Biochemist: The target is ribosomal-protein-alanine N-acetyltransferase from a candidate division Zixibacteria bacterium.

Target sequence: MTSEKASNITLREMVREDLTAVYALENQIFSDPWPLRSFEEIFDEDSWQALIAESEGRLIGYACFLDIAGEAHIANIAVSSEFRRKSVAKRLLDRILLFAQDSRCEMIILEVRPSNRPALEFYKKAGFAELYRKPNYYTSPKEDALVMVLWLNAGTDGD

Starting minibinder: MEFSFSKSNKAQSKEEVIFDILIVYVVRILKGLDIERAKKQLKKVFKLNEDEIDEIVKEYKNKDSEKELMEKLEKMFEKYKKEQ

Computed backbone of the complex, before any changes:
Amino acid sequence: MTSEKASNITLREMVREDLTAVYALENQIFSDPWPLRSFEEIFDEDSWQALIAESEGRLIGYACFLDIAGEAHIANIAVSSEFRRKSVAKRLLDRILLFAQDSRCEMIILEVRPSNRPALEFYKKAGFAELYRKPNYYTSPKEDALVMVLWLNAGTDGD
Amino acid sequence: MEFSFSKSNKAQSKEEVIFDILIVYVVRILKGLDIERAKKQLKKVFKLNEDEIDEIVKEYKNKDSEKELMEKLEKMFEKYKKEQ
């Protein structure tokens, strides 16, 4: 009874009051952070969903995703480098997967830098496949985006 | 070890995300991946008919140019937006 009880990571919905801490962590994690306005826009539109991951009251990760046109799109998923536990990212992704399945989405879509090898391996292990590239999508530094897709109904009816 | 995951380059608008969804289904057809399921979704969500979908496939095979495909997809998306 040691491993299940050792986890103190909790997930909850993001609220507007979280944005200062989220924005601070975003700037620590990414070379090309979202501007604060992008996070504020999440609360202006109903299609957005956002999650906080906490450990002992400390914000250690977050995710922002859309449910639109019957599909899920992960727009941002991030984990503090100071908490070097892949389980946080998996917890966030699993919650998004549950949401997408409950909403009967056909797929989950995301963009990622091809140079982000840890993220690529994480998503491939979760069943995402590379589909195509968006040229020069990222700046600072300039890089293509790799578009990856997880198909949620792959084995249901063989259409 | 720096351990960041994915993000888009900004919080995308609804229209940008819907256009990305259109592209995903079209690319899936062009790559021969679950063609009938992808066509079903293009018809359902984007109100494309079979002739419009077939035209996309023929255009890609004939031209071998991503730019021309993207221009055609943008025109189809503008039509979709007007018909909402």

All structures and binding effects here are computed predictions, not experimental findings.

What does V17T+L33Q+E36G do?

Structural biologist: Predicted binding is about the same, so the starting design remains the parent. Thr17, in the binder's first helix, is close to valine in shape and still rests against target Leu66, Ile68 and His73. Binder loop position 33 and second-helix position 36 contribute little contact before or after.

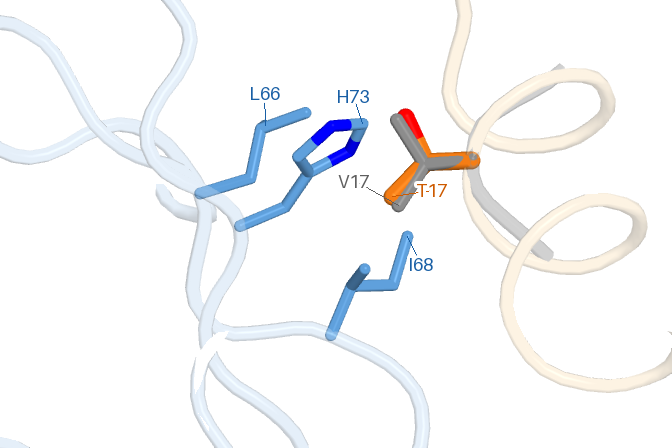
V17T beside target Leu66, Ile68 and His73, with the old side chain gray, the new one orange and target residues blue. Only one of the repeated predictions is pictured each time, with dashes for its possible hydrogen bonds; a bond that most other predictions lack is treated as absent in the text.

Biochemist: And S6Y+I18E+Y25H?

Structural biologist: The predicted stability barely moves. Tyr6 keeps the binder strand's backbone pairing with target Ile77, an interaction that needs no particular side chain. In the first helix, Glu18 still meets target Ile68, while His25 gives up tyrosine's contacts with target Glu71 and Trp151.

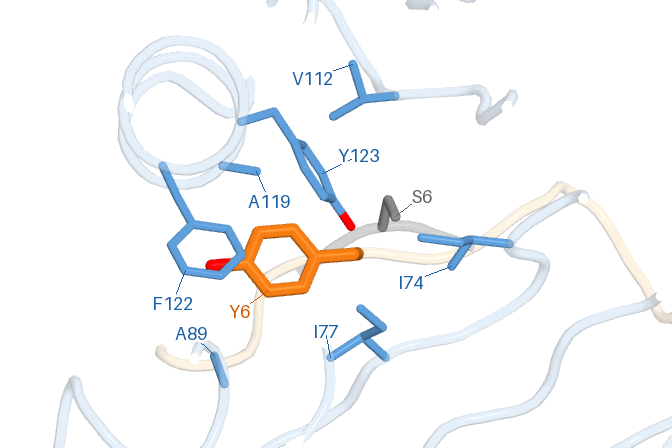
S6Y with target Ile77, Val112 and Tyr123.

Biochemist: What about F5W+S8T+R37H?

Structural biologist: It is a comparable predicted binder. Trp5 adds packing on target Ile29, Phe30, Val79 and Arg84, and Thr8 preserves serine's backbone hydrogen bonds. In the second helix, His37 replaces a salt bridge to target Glu106 with a hydrogen bond. Gains and losses may cancel.

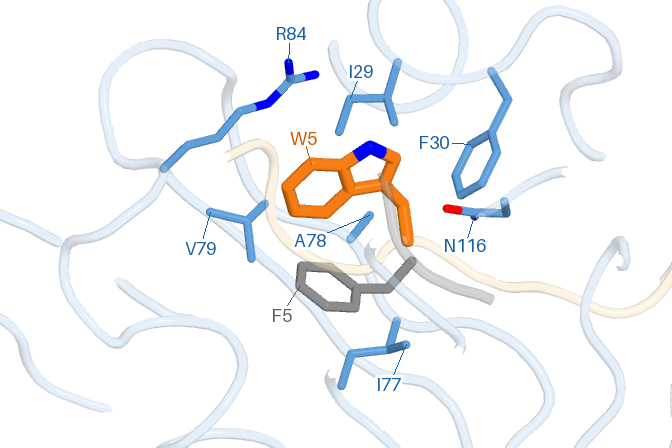
F5W with target Ile29, Phe30, Val79 and Arg84.

Biochemist: How does N9V+Q12G+V45W fare?

Structural biologist: It is predicted to destabilize the complex. In the loop after the binder's strand, Val9 retains only a backbone hydrogen bond from asparagine's grip on target Tyr137, and Gly12 cannot reach target His73. Trp45 gains packing on target Ala69, apparently too little to compensate.

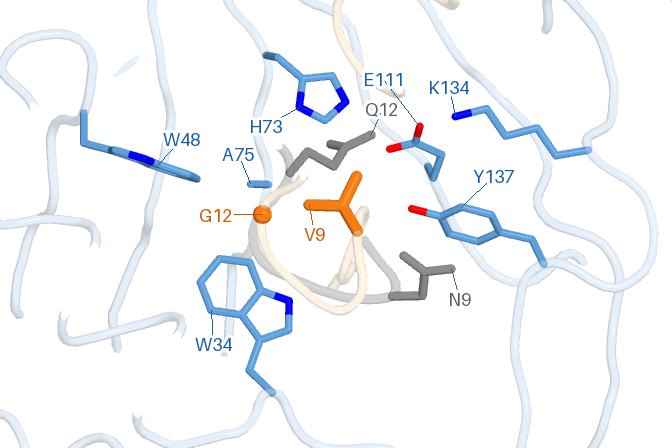
N9V and Q12G with target Trp48, His73 and Tyr137.

Biochemist: What happens with N9P+I18L+Q41L?

Structural biologist: This variant is a better predicted binder and becomes the parent. Pro9 trades hydrogen bonds to target Tyr137 for packing against both Tyr137 and Tyr138. Proline sits well against aromatic rings and may also stiffen the loop. Leu18 and Leu41 keep their predecessors' target partners, Ile68 and Glu106. The individual contributions can't be separated.

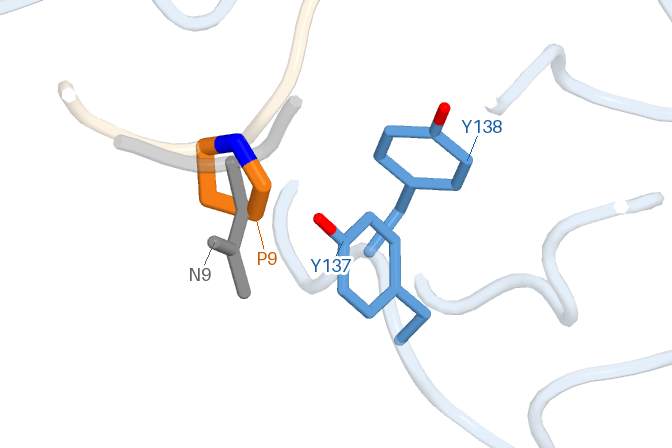
N9P with target Tyr137 and Tyr138.

Biochemist: And K7F+D20Y+V45L on that parent?

Structural biologist: Predicted binding is far poorer, and no reliable pose emerges. In the parent, strand residue Lys7 lies against target Phe30, Trp34 and Asn76 and hydrogen-bonds to the Asp32 backbone. Asp20, in the first helix, forms a salt bridge with target Lys134. Replacing both charges with bulky rings plausibly disrupts these sites; binder position 45 had little contact to lose.

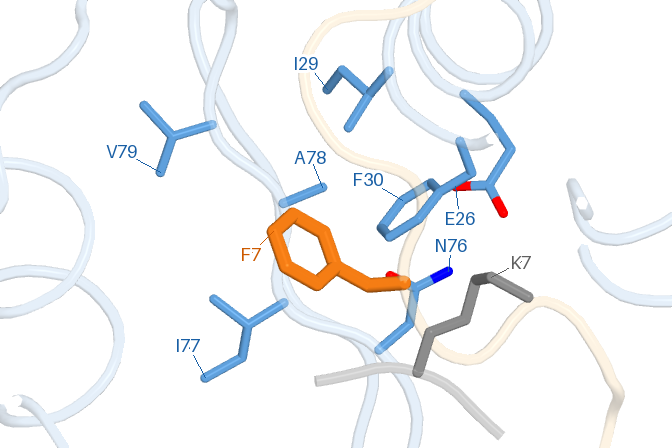
K7F laid onto the parent's pose, near target Glu26, Phe30 and Asn76.

Biochemist: What comes of E2S+F5K+P9G?

Structural biologist: There is little predicted change. The pose shifts, with Lys5 leaving phenylalanine's hydrophobic site around target Ile77, Ala89 and Phe122, and Gly9 leaving the target tyrosines. Binder Phe3 moves onto target Ile77 and Ala89, perhaps standing in, while Ser2 gains a backbone hydrogen bond to target Asn116.

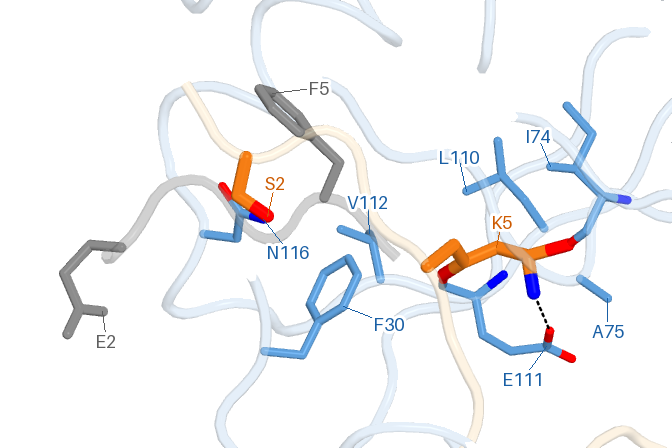
F5K and E2S, with the parent laid onto the new pose, near target Ala75, Glu111 and Asn116.

Biochemist: How about S8M+R37Q+K40N?

Structural biologist: The complex is predicted to be less stable. Met8 adds packing on target His73 but may crowd binder Gln12, which loses its hold there. Gln37 reduces the salt bridge with target Glu106 to a hydrogen bond, and Asn40 drops lysine's contact with target Asp159.

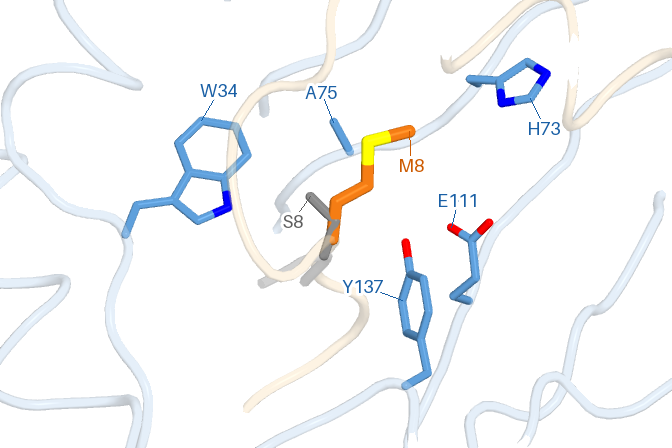
S8M with target Trp34, His73 and Ala75.

Biochemist: What does S8P+Q12K+L41R give?

Structural biologist: An essentially unchanged predicted binder. Pro8 has no amide hydrogen and loses the backbone pairing with target Ala75, though it packs there. Lys12 keeps target His73 and forms a salt bridge with Glu111, but approaches the like-charged Lys134. Arg41 pairs with target Glu71. The new charge pairs may only offset the costs.

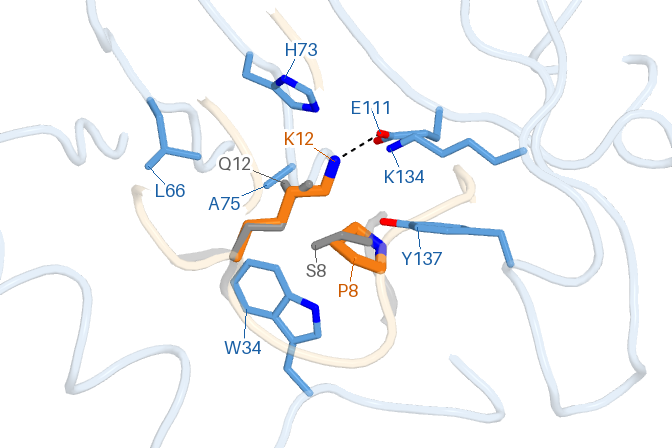
Q12K and S8P with target His73, Ala75, Glu111 and Lys134.

Biochemist: And F3Q+F5L+R28Q?

Structural biologist: Predicted stability holds level. Leu5 occupies much the same hydrophobic site as phenylalanine, against target Ile77, Ala89, Ala119 and Phe122, so a ring seems unnecessary. Gln3 loses packing on target Arg84, while Gln28, in the first helix, still lies against target Trp151.

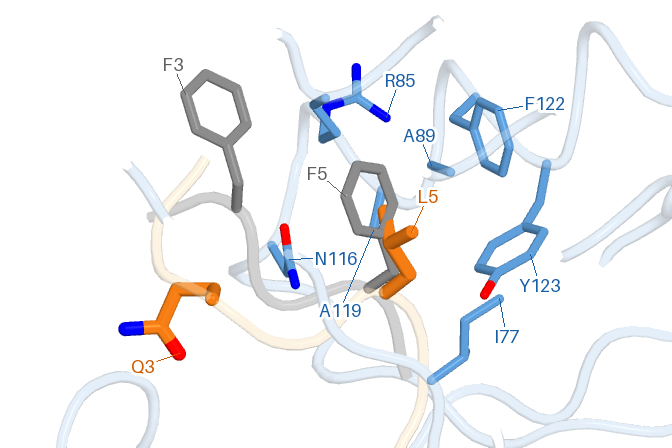
F5L and F3Q with target Ile77, Ala89, Asn116 and Phe122.

Biochemist: What is the effect of Q12I+L18V+D20Q?

Structural biologist: It is predicted to destabilize the complex sharply. Ile12 packs on target His73 but cannot hydrogen-bond to it, and the shorter Val18 scarcely reaches target Ile68. Neutral Gln20 hydrogen-bonds to target Tyr132 and Lys134 but forfeits the salt bridge. That charge pair may matter, although aspartate also sits near the target's acidic Glu111.

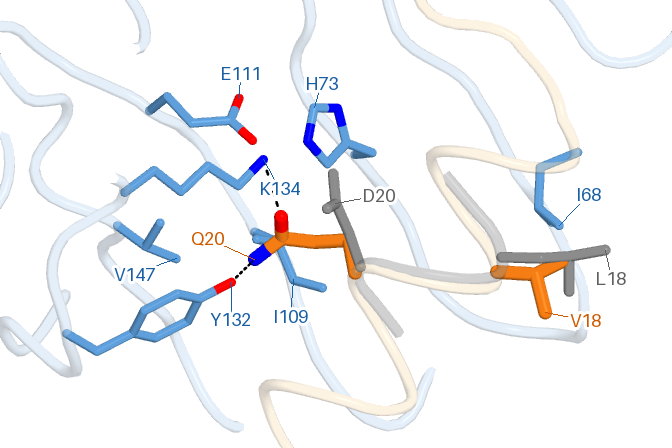
D20Q and L18V with target Ile68, Glu111, Tyr132 and Lys134.

Biochemist: Where does S4D+R28Q+R37Q land?

Structural biologist: It is a poorer predicted binder. Asp4 keeps serine's contacts with target Phe30 and Asn116, but binder Gln28 and Val24 slip away from target Trp151. Gln37 again lacks the salt bridge to target Glu106. Since histidine was tolerated there earlier, that loss may be only part of the explanation.

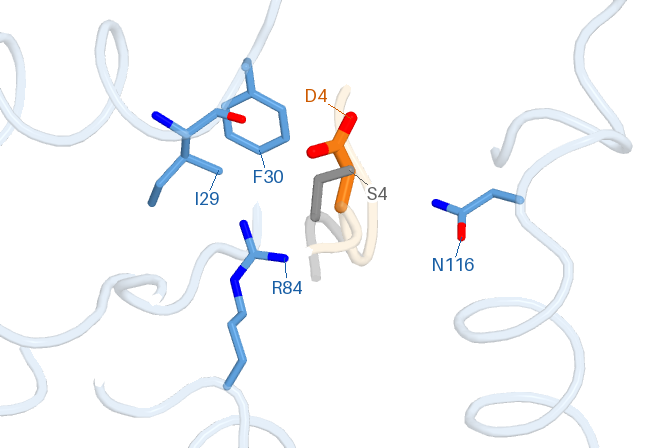
S4D with target Phe30 and Asn116.

Biochemist: What about P9S+K31P+L41N?

Structural biologist: Predicted binding falls steeply. Ser9 keeps target Tyr137 but loses Tyr138, and Asn41 only grazes target Glu106. Binder Lys31 had packed against target Leu131 and hydrogen-bonded to its backbone. Pro31 does neither and could also distort the end of the first helix.

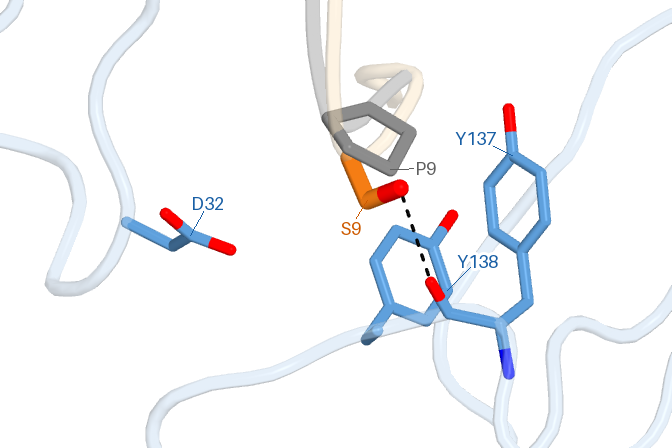
P9S with target Tyr137 and Tyr138.

Biochemist: And K7L+K31M+R37H?

Structural biologist: This is a much poorer predicted binder. Leu7 abandons lysine's site for a hydrophobic patch around target Ile74, Leu110 and Val112, and binder Phe5 loses target Ile77 and Val79, suggesting a displaced strand. Met31 suits a helix yet still loses target Leu131, so lysine's amino group may matter there. His37 hydrogen-bonds to target Glu106 without the salt bridge.

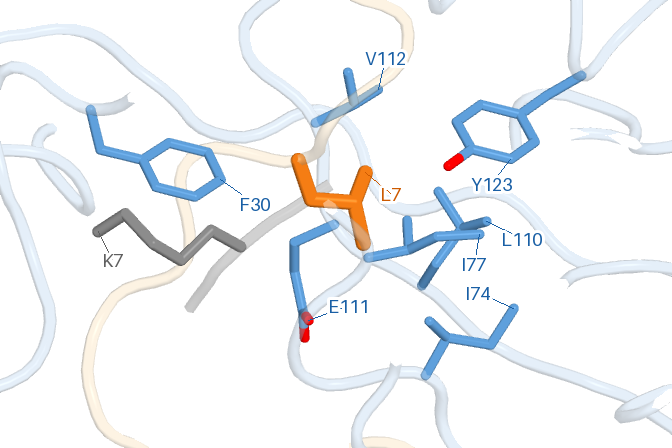
K7L with target Phe30, Ile74, Leu110 and Val112.

Biochemist: How does F3S+R37E+L41H compare?

Structural biologist: The mutations are predicted to destabilize the complex. Glu37 puts a negative charge where arginine paired with target Glu106, and it makes no lasting contact, probably through repulsion. Small Ser3 loses the packing on target Arg84, while His41 still rests on target Glu106.

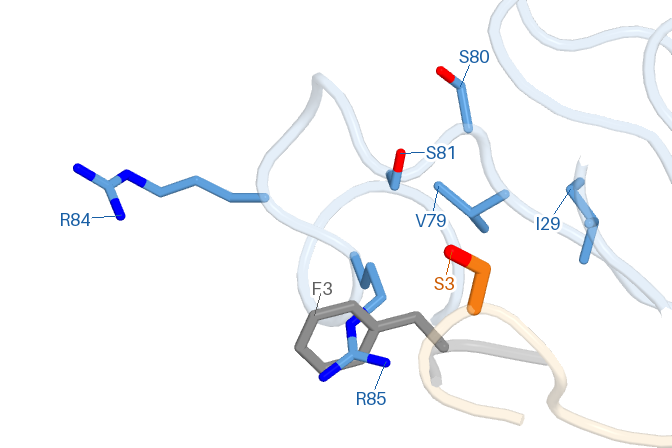
F3S with target Ile29, Val79, Ser81 and Arg84.

Biochemist: What does I21F+R28S+D34E do?

Structural biologist: It is predicted to stabilize the complex and becomes the new parent. Phe21, in the first helix, keeps isoleucine's contacts with target Ile68 and Glu71 and extends to Met107 and Ile109, plausibly covering this largely hydrophobic sheet surface better. Ser28 withdraws from target Trp151, while binder Tyr25, Arg37 and the lengthened loop residue Glu34 settle against it. The gain belongs to the combination.

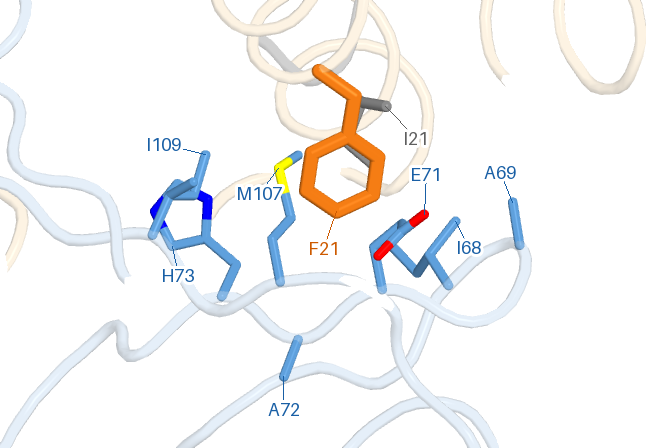
I21F with target Ile68, Glu71, Met107 and Ile109.

Biochemist: And K10R+V17T+K58E?

Structural biologist: Predicted binding stays about the same. Thr17 again substitutes for valine against target Ile68 and His73. Binder loop position 10 merely brushes the target, and third-helix position 58 stays clear. Binder Lys7 loses its salt bridge to target Asp32, so that pairing alone seems dispensable.

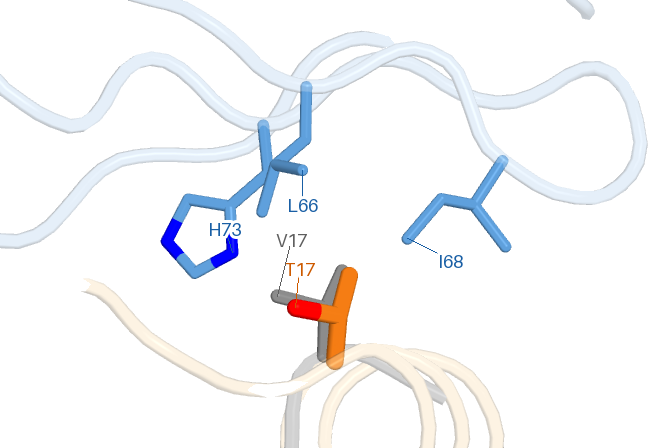
V17T with target Leu66, Ile68 and His73.

Biochemist: What happens with K7T+S8I+V24M?

Structural biologist: The complex is predicted to be greatly destabilized. Short Thr7 still reaches target Phe30 and Trp34 but loses Asp32 and Asn76. Ile8 adds packing on target Trp34 and Tyr137, and Met24 adds target Trp151, yet binder Tyr25 loses target Glu71 and Trp151. Extra bulk apparently cannot replace lysine's reach, and may itself crowd the interface.

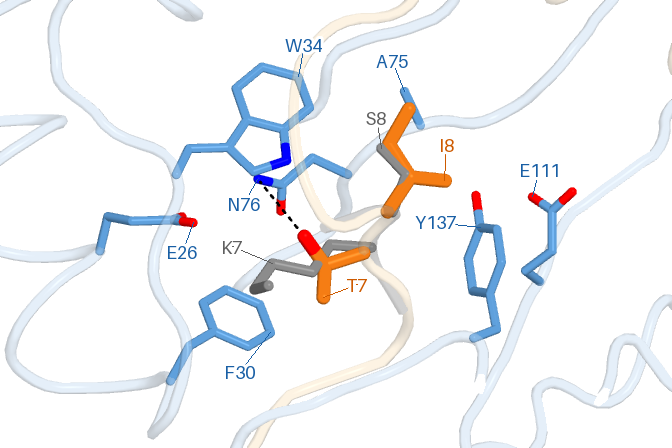
K7T and S8I with target Phe30, Trp34, Ala75 and Asn76.

Biochemist: Which design is best overall?

Structural biologist: The parent carrying N9P+I18L+Q41L and I21F+R28S+D34E. It is a far better predicted binder than the start, with a confidently modelled interface.

Final sequence: MEFSFSKSPKAQSKEEVLFDFLIVYVVSILKGLEIERAKKLLKKVFKLNEDEIDEIVKEYKNKDSEKELMEKLEKMFEKYKKEQ

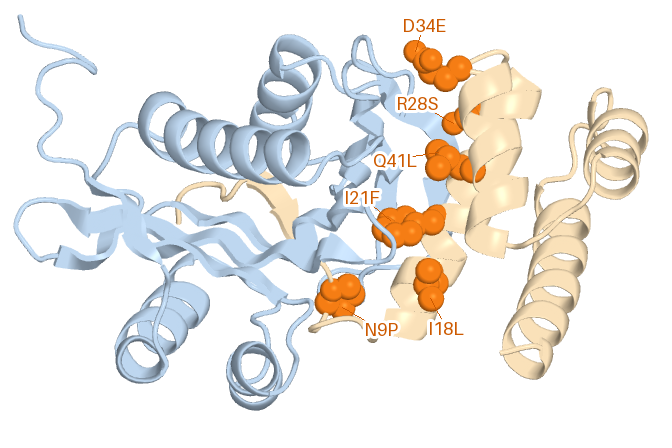
The final complex, with the target pale blue, the binder pale orange and side chains that differ from the start as orange spheres.

Biochemist: So what does this target want from a binder?

Structural biologist: The predictions favor a short strand and loop pairing with the backbone of target Ile77 and Ala75, plus a helix lying across the target's sheet. In the first segment, they favor phenylalanine or leucine at binder position 5, lysine at 7, a compact residue at 8, proline at 9 against the target tyrosines, and a hydrogen-bonding side chain at 12 for target His73.

Along the helix, they favor Leu18, Phe21 and Val24 covering target Ile68, Met107 and Ile109, flanked by Asp20 for target Lys134 and Lys31 for the target Leu131 backbone. Binder Tyr25, Glu34, Arg37 and Leu41 gather around target Trp151, with Arg37 also pairing with target Glu106.

Every variant replacing binder Lys7, Asp20 or Lys31 is a far poorer predicted binder, though each carries other mutations too. The predictions therefore favor keeping those residues, and avoiding bulk at binder position 8, glycine or isoleucine at 12, and glutamine or negative charge at 37.